Antibody recognition of a bacterial DUF3224 domain-containing protein

The target is a bacterial DUF3224 domain-containing protein, whose residues are written without a prefix: MSTSATGQFDTISWDEHPFGEANGGSKLARATVTNVFRGDIEGRGTLEYLMVYHDDESATFIGLEQVVGRLADREGSFVLQHSGTYRDSVATGTWTVVPGSGTGDLSGLTGEGSFEARHGQPATYTLRLTLD

The starting antibody Fv has heavy (H:) and light (L:) chains, each numbered sequentially: VH: DVQLQESGPSLVKPSQTLSLTCSVTGDSDNSYDLSWIRKFPGNRLEYMGYVKGLYLRRYNPSLKSRISITRDTSKNQYYLDLNSVTTEDTATYYCANYYFDYWGQGTLVTVSA VL: DIVLTQSPATLSVTPGNSVSLSCRASQSVEDNLHWYQQKSHESPRLLIKYTSERNSGIPSRFSGSGSGTDFTLSINSVETEDFGMYFCQQVFGDPHTFGGGTKLEIK

All structures and binding outcomes here are computed predictions, not experimental measurements.

The first design combines H:Y32I, H:Y50L and H:G53A, and ranks far lower than the starting antibody, its parent. In the parent, H:Y32 lies against T11 and W14 and hydrogen-bonds to the T11 backbone, while H:Y50 rests on H119 and hydrogen-bonds to Y86 and S89. H:G53 grazes E16 and Y53. The variant cannot be placed reliably, but its aliphatic side chains could make none of the tyrosines' hydrogen bonds.

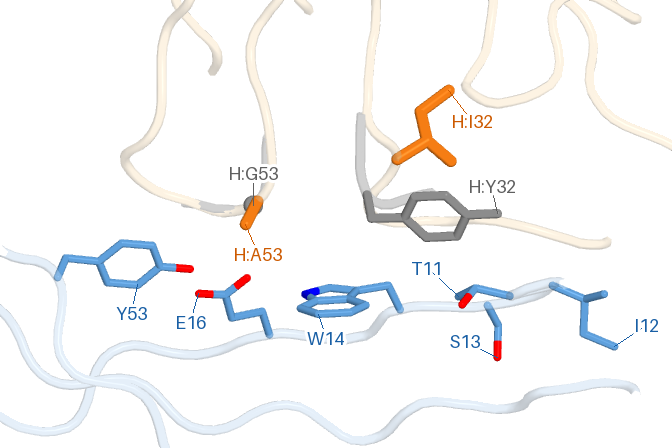
H:Y32I and H:G53A are shown near T11, W14, E16 and Y53, with old side chains gray, new ones orange and target residues blue. Dashes in these pictures mark polar contacts in a single prediction; the text counts only contacts that most of the models share.

With H:Y50F, H:Y55E and H:Y99T, predicted binding is greatly reduced. Phenylalanine lacks the hydroxyl that H:Y50 offers Y86 and S89, and glutamate removes the H:Y55 ring from K27 and Y53. Threonine is probably too short to imitate H:Y99, which touches D10, Q121 and P122 and bonds to the T11 backbone. No dependable pose emerges, and the three effects cannot be separated.

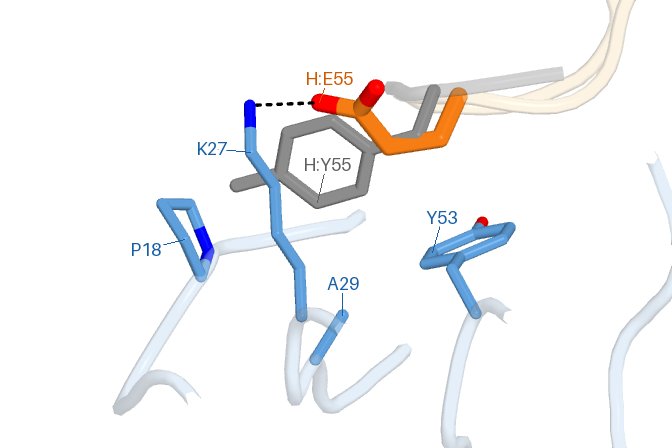
H:Y55E is shown with target residues P18, K27, A29 and Y53.

The replacements H:S31W, H:L54I and H:L56K are together predicted to diminish binding. The tryptophan finds no lasting partner. Isoleucine still lies along E16, H17 and P18, but the backbone hydrogen bond from H:54 to E16 is gone. Lysine keeps the leucine's contacts with Y53 and Y86 and loses E57, which also loses its salt bridge to H:R58. A charge may be poorly suited to this aromatic patch.

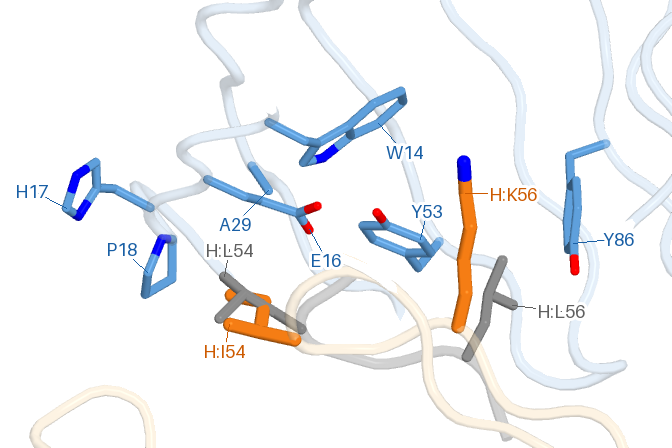
H:L54I and H:L56K appear beside target residues E16, H17, P18, Y53 and Y86.

A design carrying H:Y99N, L:D94L and L:H96F ranks far lower. In the parent, L:D94 only brushes S89 and L:H96 sits against H119; their replacements' contacts are unknown because the pose is uncertain. The loss of H:Y99, which spans from T11 to P122, is a plausible cause, though it is not isolated.

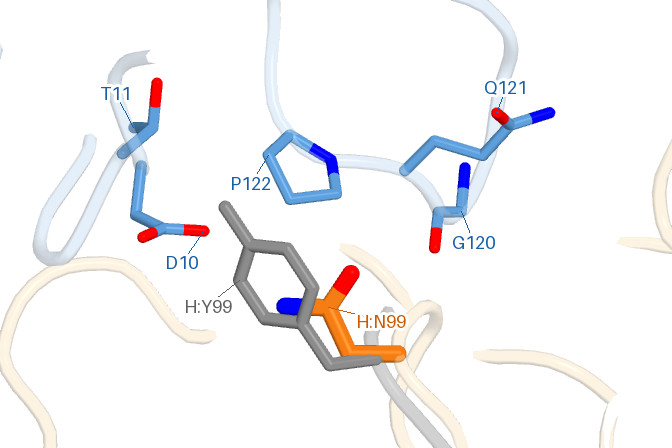
H:Y99N is overlaid on the parent's pose, near target residues D10, T11, Q121 and P122.

Predicted binding is essentially unchanged by H:N30L, H:R58N and H:Y98E. H:30 stays at the margin, and H:58 trades salt bridges with E57 and D88 for a hydrogen bond to S89. In CDR-H3, glutamate still touches H119 but gives up the tyrosine's bonds to the G120 and Q121 backbone. New contacts, including a hydrogen bond from H:S35 to H119, may compensate. The starting antibody remains the parent.

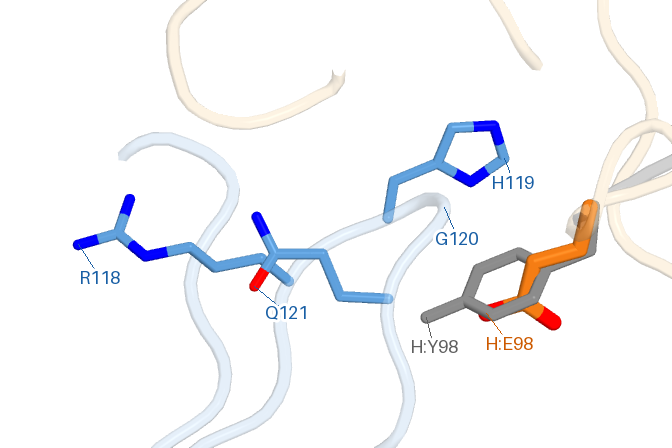
H:Y98E is drawn against the target segment from R118 to Q121.

The single replacement L:N32F, in CDR-L1, increases predicted affinity. Asparagine both touches Q121 and hydrogen-bonds to it, whereas phenylalanine keeps only the packing. Nearby, L:V91 shifts its packing from Q121 to G120. A broad ring surface seems to be worth more against this target loop than the small amide's hydrogen bond. This design becomes the parent.

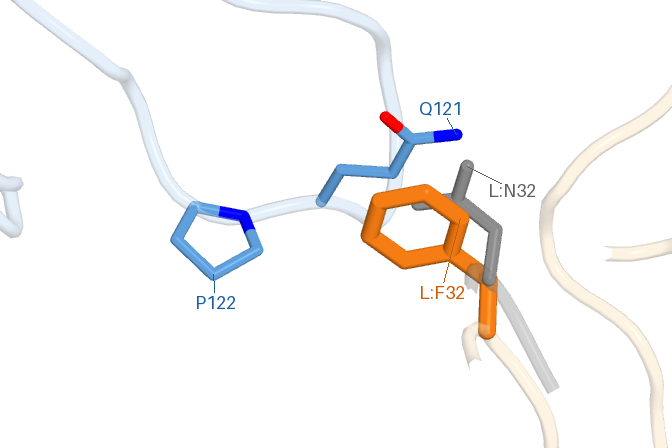
L:N32F is shown next to target residues Q121 and P122.

Adding H:D29S, H:R58K and L:F32Y leaves the rank about level. Serine lets go of S13, and lysine fails to keep the arginine's salt bridge to D88. Tyrosine covers Q121 as phenylalanine does, and H:Y32 gains contact with T11. The salt bridge appears dispensable, but the parent is retained.

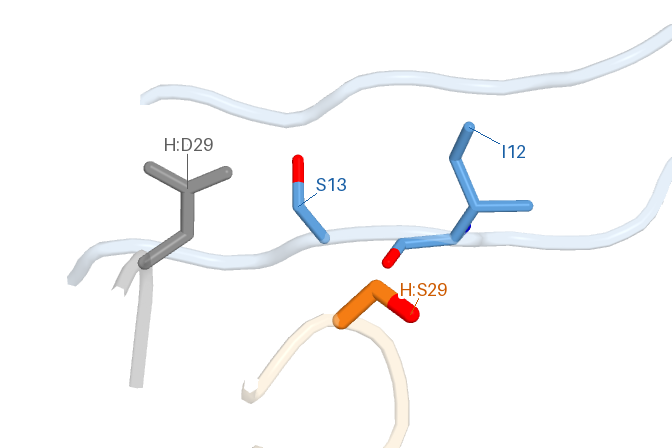
H:D29S appears near target residues I12 and S13, with the parent overlaid on the new pose.

The combination of H:D29R, H:R58K and L:H96F is predicted to boost binding. Arginine touches S13 as aspartate does, and lysine again forgoes the D88 salt bridge. In CDR-L3, phenylalanine exchanges the histidine's bond to the H119 backbone for packing across both H119 and G120, while L:F32 extends to P122. Broader nonpolar coverage of the loop may explain the gain, although H:D29R could contribute. All three replacements are carried forward.

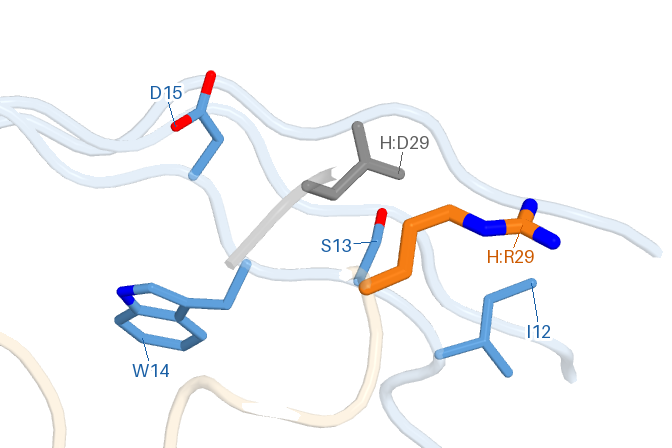
H:D29R is shown along the target strand from I12 to D15.

Together, L:F32Y and L:Y50G are predicted to be harmless, with no clear benefit. The new tyrosine touches R118 and Q121. Glycine strips CDR-L2 of a ring that covers Q121 and P122 and bonds to the G120 backbone. H:Y98 and H:Y99 both gain contact with G120, which may offset that loss. The parent stays.

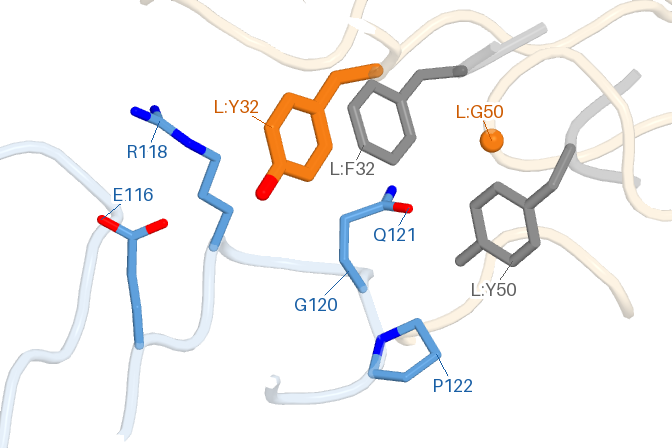
L:F32Y and L:Y50G are drawn with target residues R118, G120, Q121 and P122.

Predicted affinity decreases sharply with H:R57Y and L:Y50H. The antibody adopts a different pose: H:57, which only skims E57 in the parent, now lies against H119, G120 and Q121, and the histidine at L:50 has no stable contact. The new tyrosine's contacts therefore belong to a rearranged interface and are not an addition to the old one.

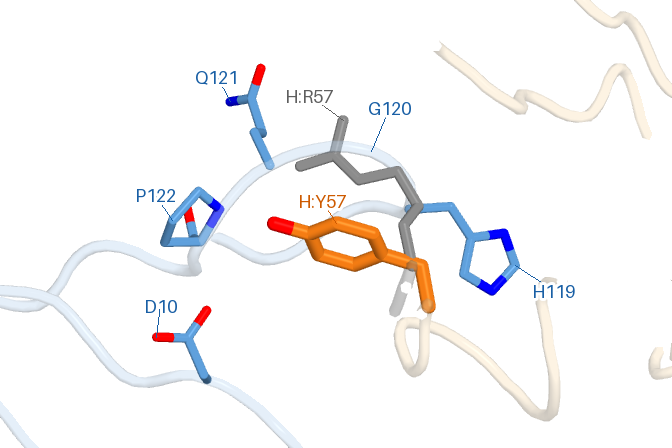
H:R57Y is shown with target residues H119, G120 and Q121, with the parent overlaid on the new pose.

The design with H:Y32S, H:L54H and H:Y99L ranks lower than the parent. Serine retains W14 but loses T11. Histidine preserves the backbone bond to E16 but no longer touches H17. Leucine scarcely reaches D10 and cannot make the tyrosine's bond to the T11 backbone. H:Y98 picks up such a bond, apparently without making up for the thinner packing along the strand.

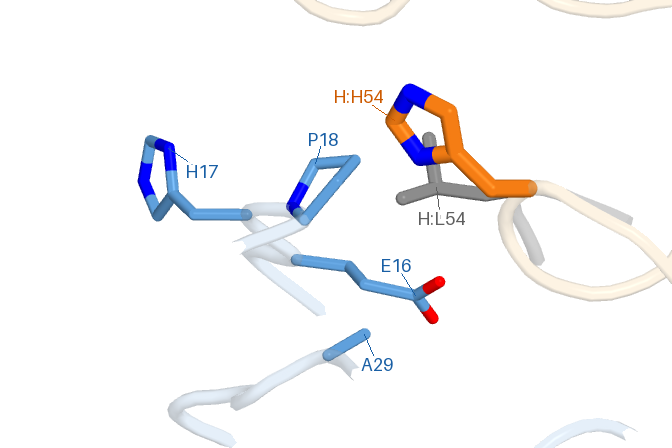
H:L54H appears among target residues E16, H17, P18 and A29.

H:R57K, L:F32Y and L:T51A make little difference to predicted binding. H:57 remains marginal, and L:51 has no persistent contact as either residue. Tyrosine at L:32 holds Q121 but not P122. In CDR-H1, H:S31 gains contacts with S13 and W14 as H:Y32 loses its packing on T11 and W14, perhaps an even exchange. These replacements are not kept.

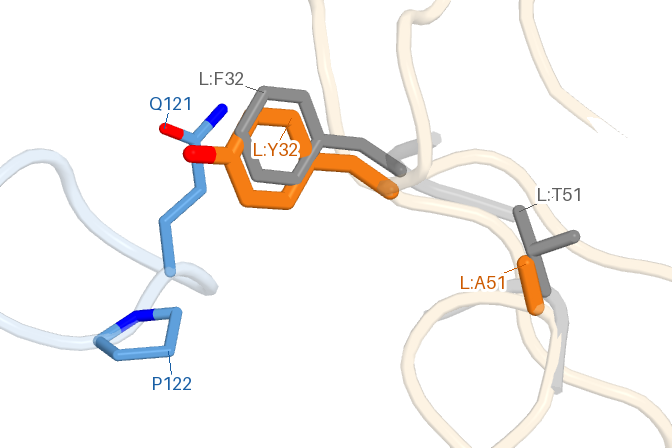
L:F32Y and L:T51A are shown with target residues Q121 and P122.

As a set, H:Y32A, L:Y50F and L:F92P are predicted to be very harmful. Alanine touches W14 but not T11. Phenylalanine still covers Q121 and P122 but has no hydroxyl for the G120 backbone. L:92 is peripheral before and after, although proline may constrain CDR-L3. Since an earlier design tolerates glycine at L:50, the missing hydroxyl alone is an unlikely explanation.

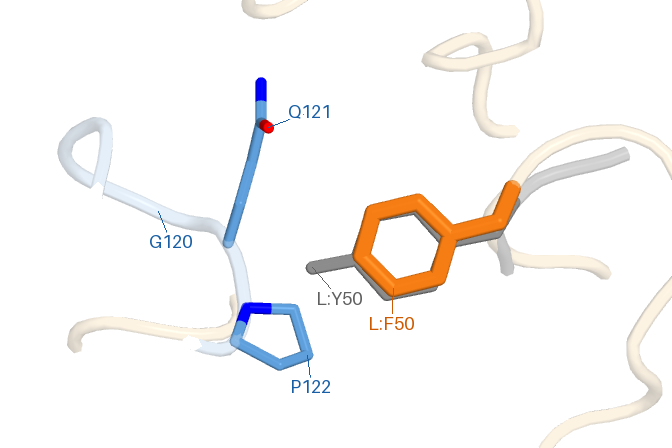
L:Y50F is drawn beside target residues G120, Q121 and P122.

With H:K52F and L:F92H, predicted binding is improved. In CDR-H2, the lysine lies against Y86, whereas phenylalanine meets W14, a natural partner for an aromatic ring. Histidine at L:92 only grazes Q121, like its predecessor. H:Y32 gains contact with S13 and a bond to the T11 backbone, and H:D33 replaces H:Y47 in bonding to H119. The contacts suggest H:K52F as the larger contributor without proving it. This design is the new parent.

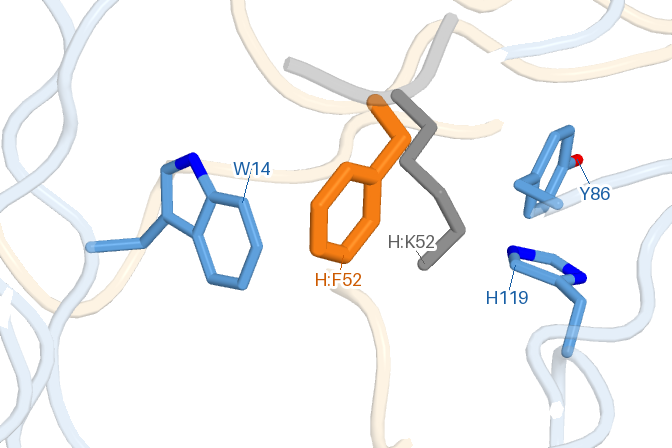
H:K52F is shown among target residues W14, Y86 and H119.

A design adding H:S31I, H:D33S and L:D94L ranks higher. H:31 has no regular target contact in either form, serine gives up the aspartate's hydrogen bond to H119, and leucine only brushes S89. Elsewhere, H:Y99 gains contact with D10 and the L:H92 backbone bonds to Q121. The replaced residues' own contacts do not explain the gain, though shedding two negative charges may suit an acidic target. All three pass into the parent.

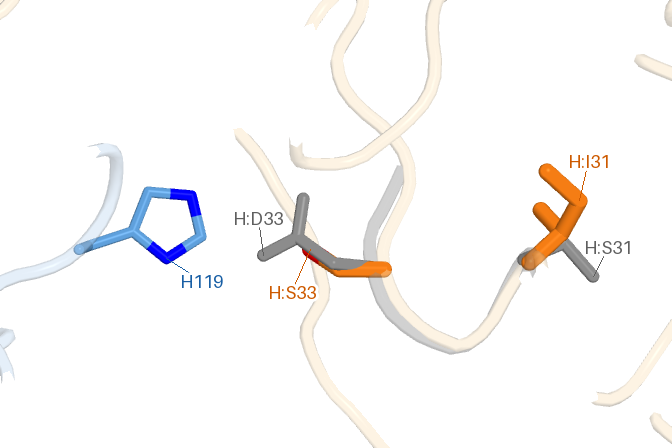
H:D33S and H:S31I are drawn with target residue H119.

Introducing H:F52W, H:Y98P and L:F96I is predicted to diminish binding severely. Tryptophan keeps the contact with W14. Proline, however, loses the tyrosine's packing on H119 and G120 and its bond to the G120 backbone, and isoleucine hardly reaches H119. Withdrawing two rings from H119 at once is a likely cause, and proline may also distort CDR-H3.

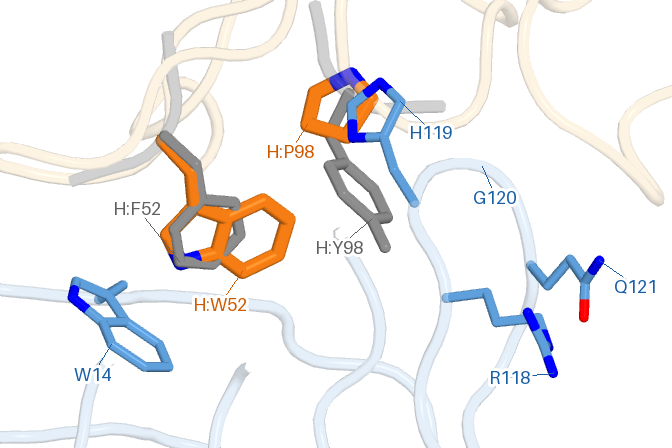
H:Y98P and H:F52W appear with target residues W14, H119, G120 and Q121.

With H:Y99M, L:Y50S and L:F96I, predicted affinity decreases. Methionine lies along G120, Q121 and P122, abandoning the tyrosine's contact with D10 and bond to the T11 backbone. Serine loses the bond to G120, and isoleucine again makes only slight contact with H119. Gains elsewhere, including a salt bridge from H:K58 to E57, seem too small to compensate.

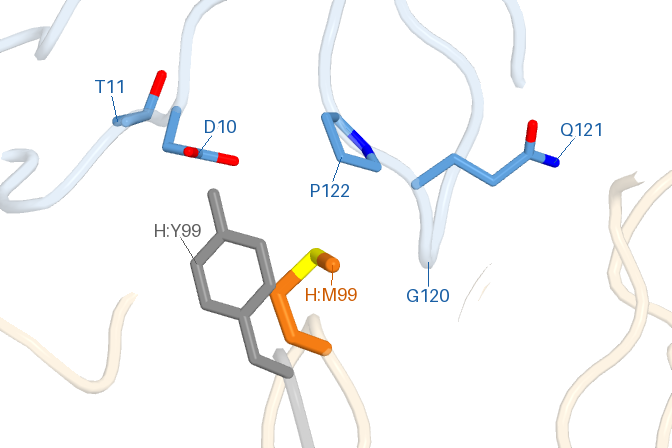
H:Y99M is shown with target residues D10, T11, G120, Q121 and P122.

The best design overall carries H:D29R, H:S31I, H:D33S, H:K52F, H:R58K, L:N32F, L:F92H, L:D94L and L:H96F. It ranks far higher than the starting antibody, and its interface is predicted with confidence.

Its sequence is: VH: DVQLQESGPSLVKPSQTLSLTCSVTGDSRNIYSLSWIRKFPGNRLEYMGYVFGLYLRKYNPSLKSRISITRDTSKNQYYLDLNSVTTEDTATYYCANYYFDYWGQGTLVTVSA VL: DIVLTQSPATLSVTPGNSVSLSCRASQSVEDFLHWYQQKSHESPRLLIKYTSERNSGIPSRFSGSGSGTDFTLSINSVETEDFGMYFCQQVHGLPFTFGGGTKLEIK

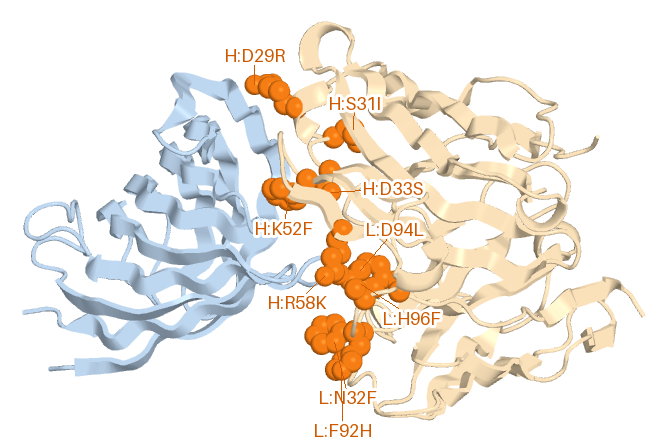
The final complex is shown with the target pale blue, the antibody pale orange and the side chains that differ from the start as orange spheres.

The predictions favor a binder that surrounds the target's H119 to P122 loop with aromatic rings and hydrogen-bonds to its backbone. Phenylalanine at L:32, against Q121, is the only improvement demonstrated in isolation, and tyrosine seems about as good there. Phenylalanine at L:96 and tyrosines at H:50, H:98 and L:50 complete the enclosure, with H:Y50 also bonding to Y86 and S89. The backbones of L:91 and L:92 hold Q121.

Along the strand from D10 to P18, the favored residues are tyrosines at H:32 and H:99, both bonded to the T11 backbone, phenylalanine at H:52 against W14, and leucine at H:54 against E16, H17 and P18. The H:R29 backbone pairs with that of W14, while H:Y55 and H:L56 supply largely nonpolar cover for K27, Y53 and Y86. Salt bridges from H:58 and acidic side chains at H:29, H:33 and L:94 appear unnecessary.

The predictions chiefly discourage replacing H:Y32, H:Y50, H:L54 or H:Y99, placing proline at H:98 or L:92, and shrinking L:96 to isoleucine. Every design with one of these changes ranks lower, although each also carries other replacements. H:Y98 and L:Y50 are more negotiable, since each is lost once without predicted cost, in a design where other residues form new contacts with the same loop.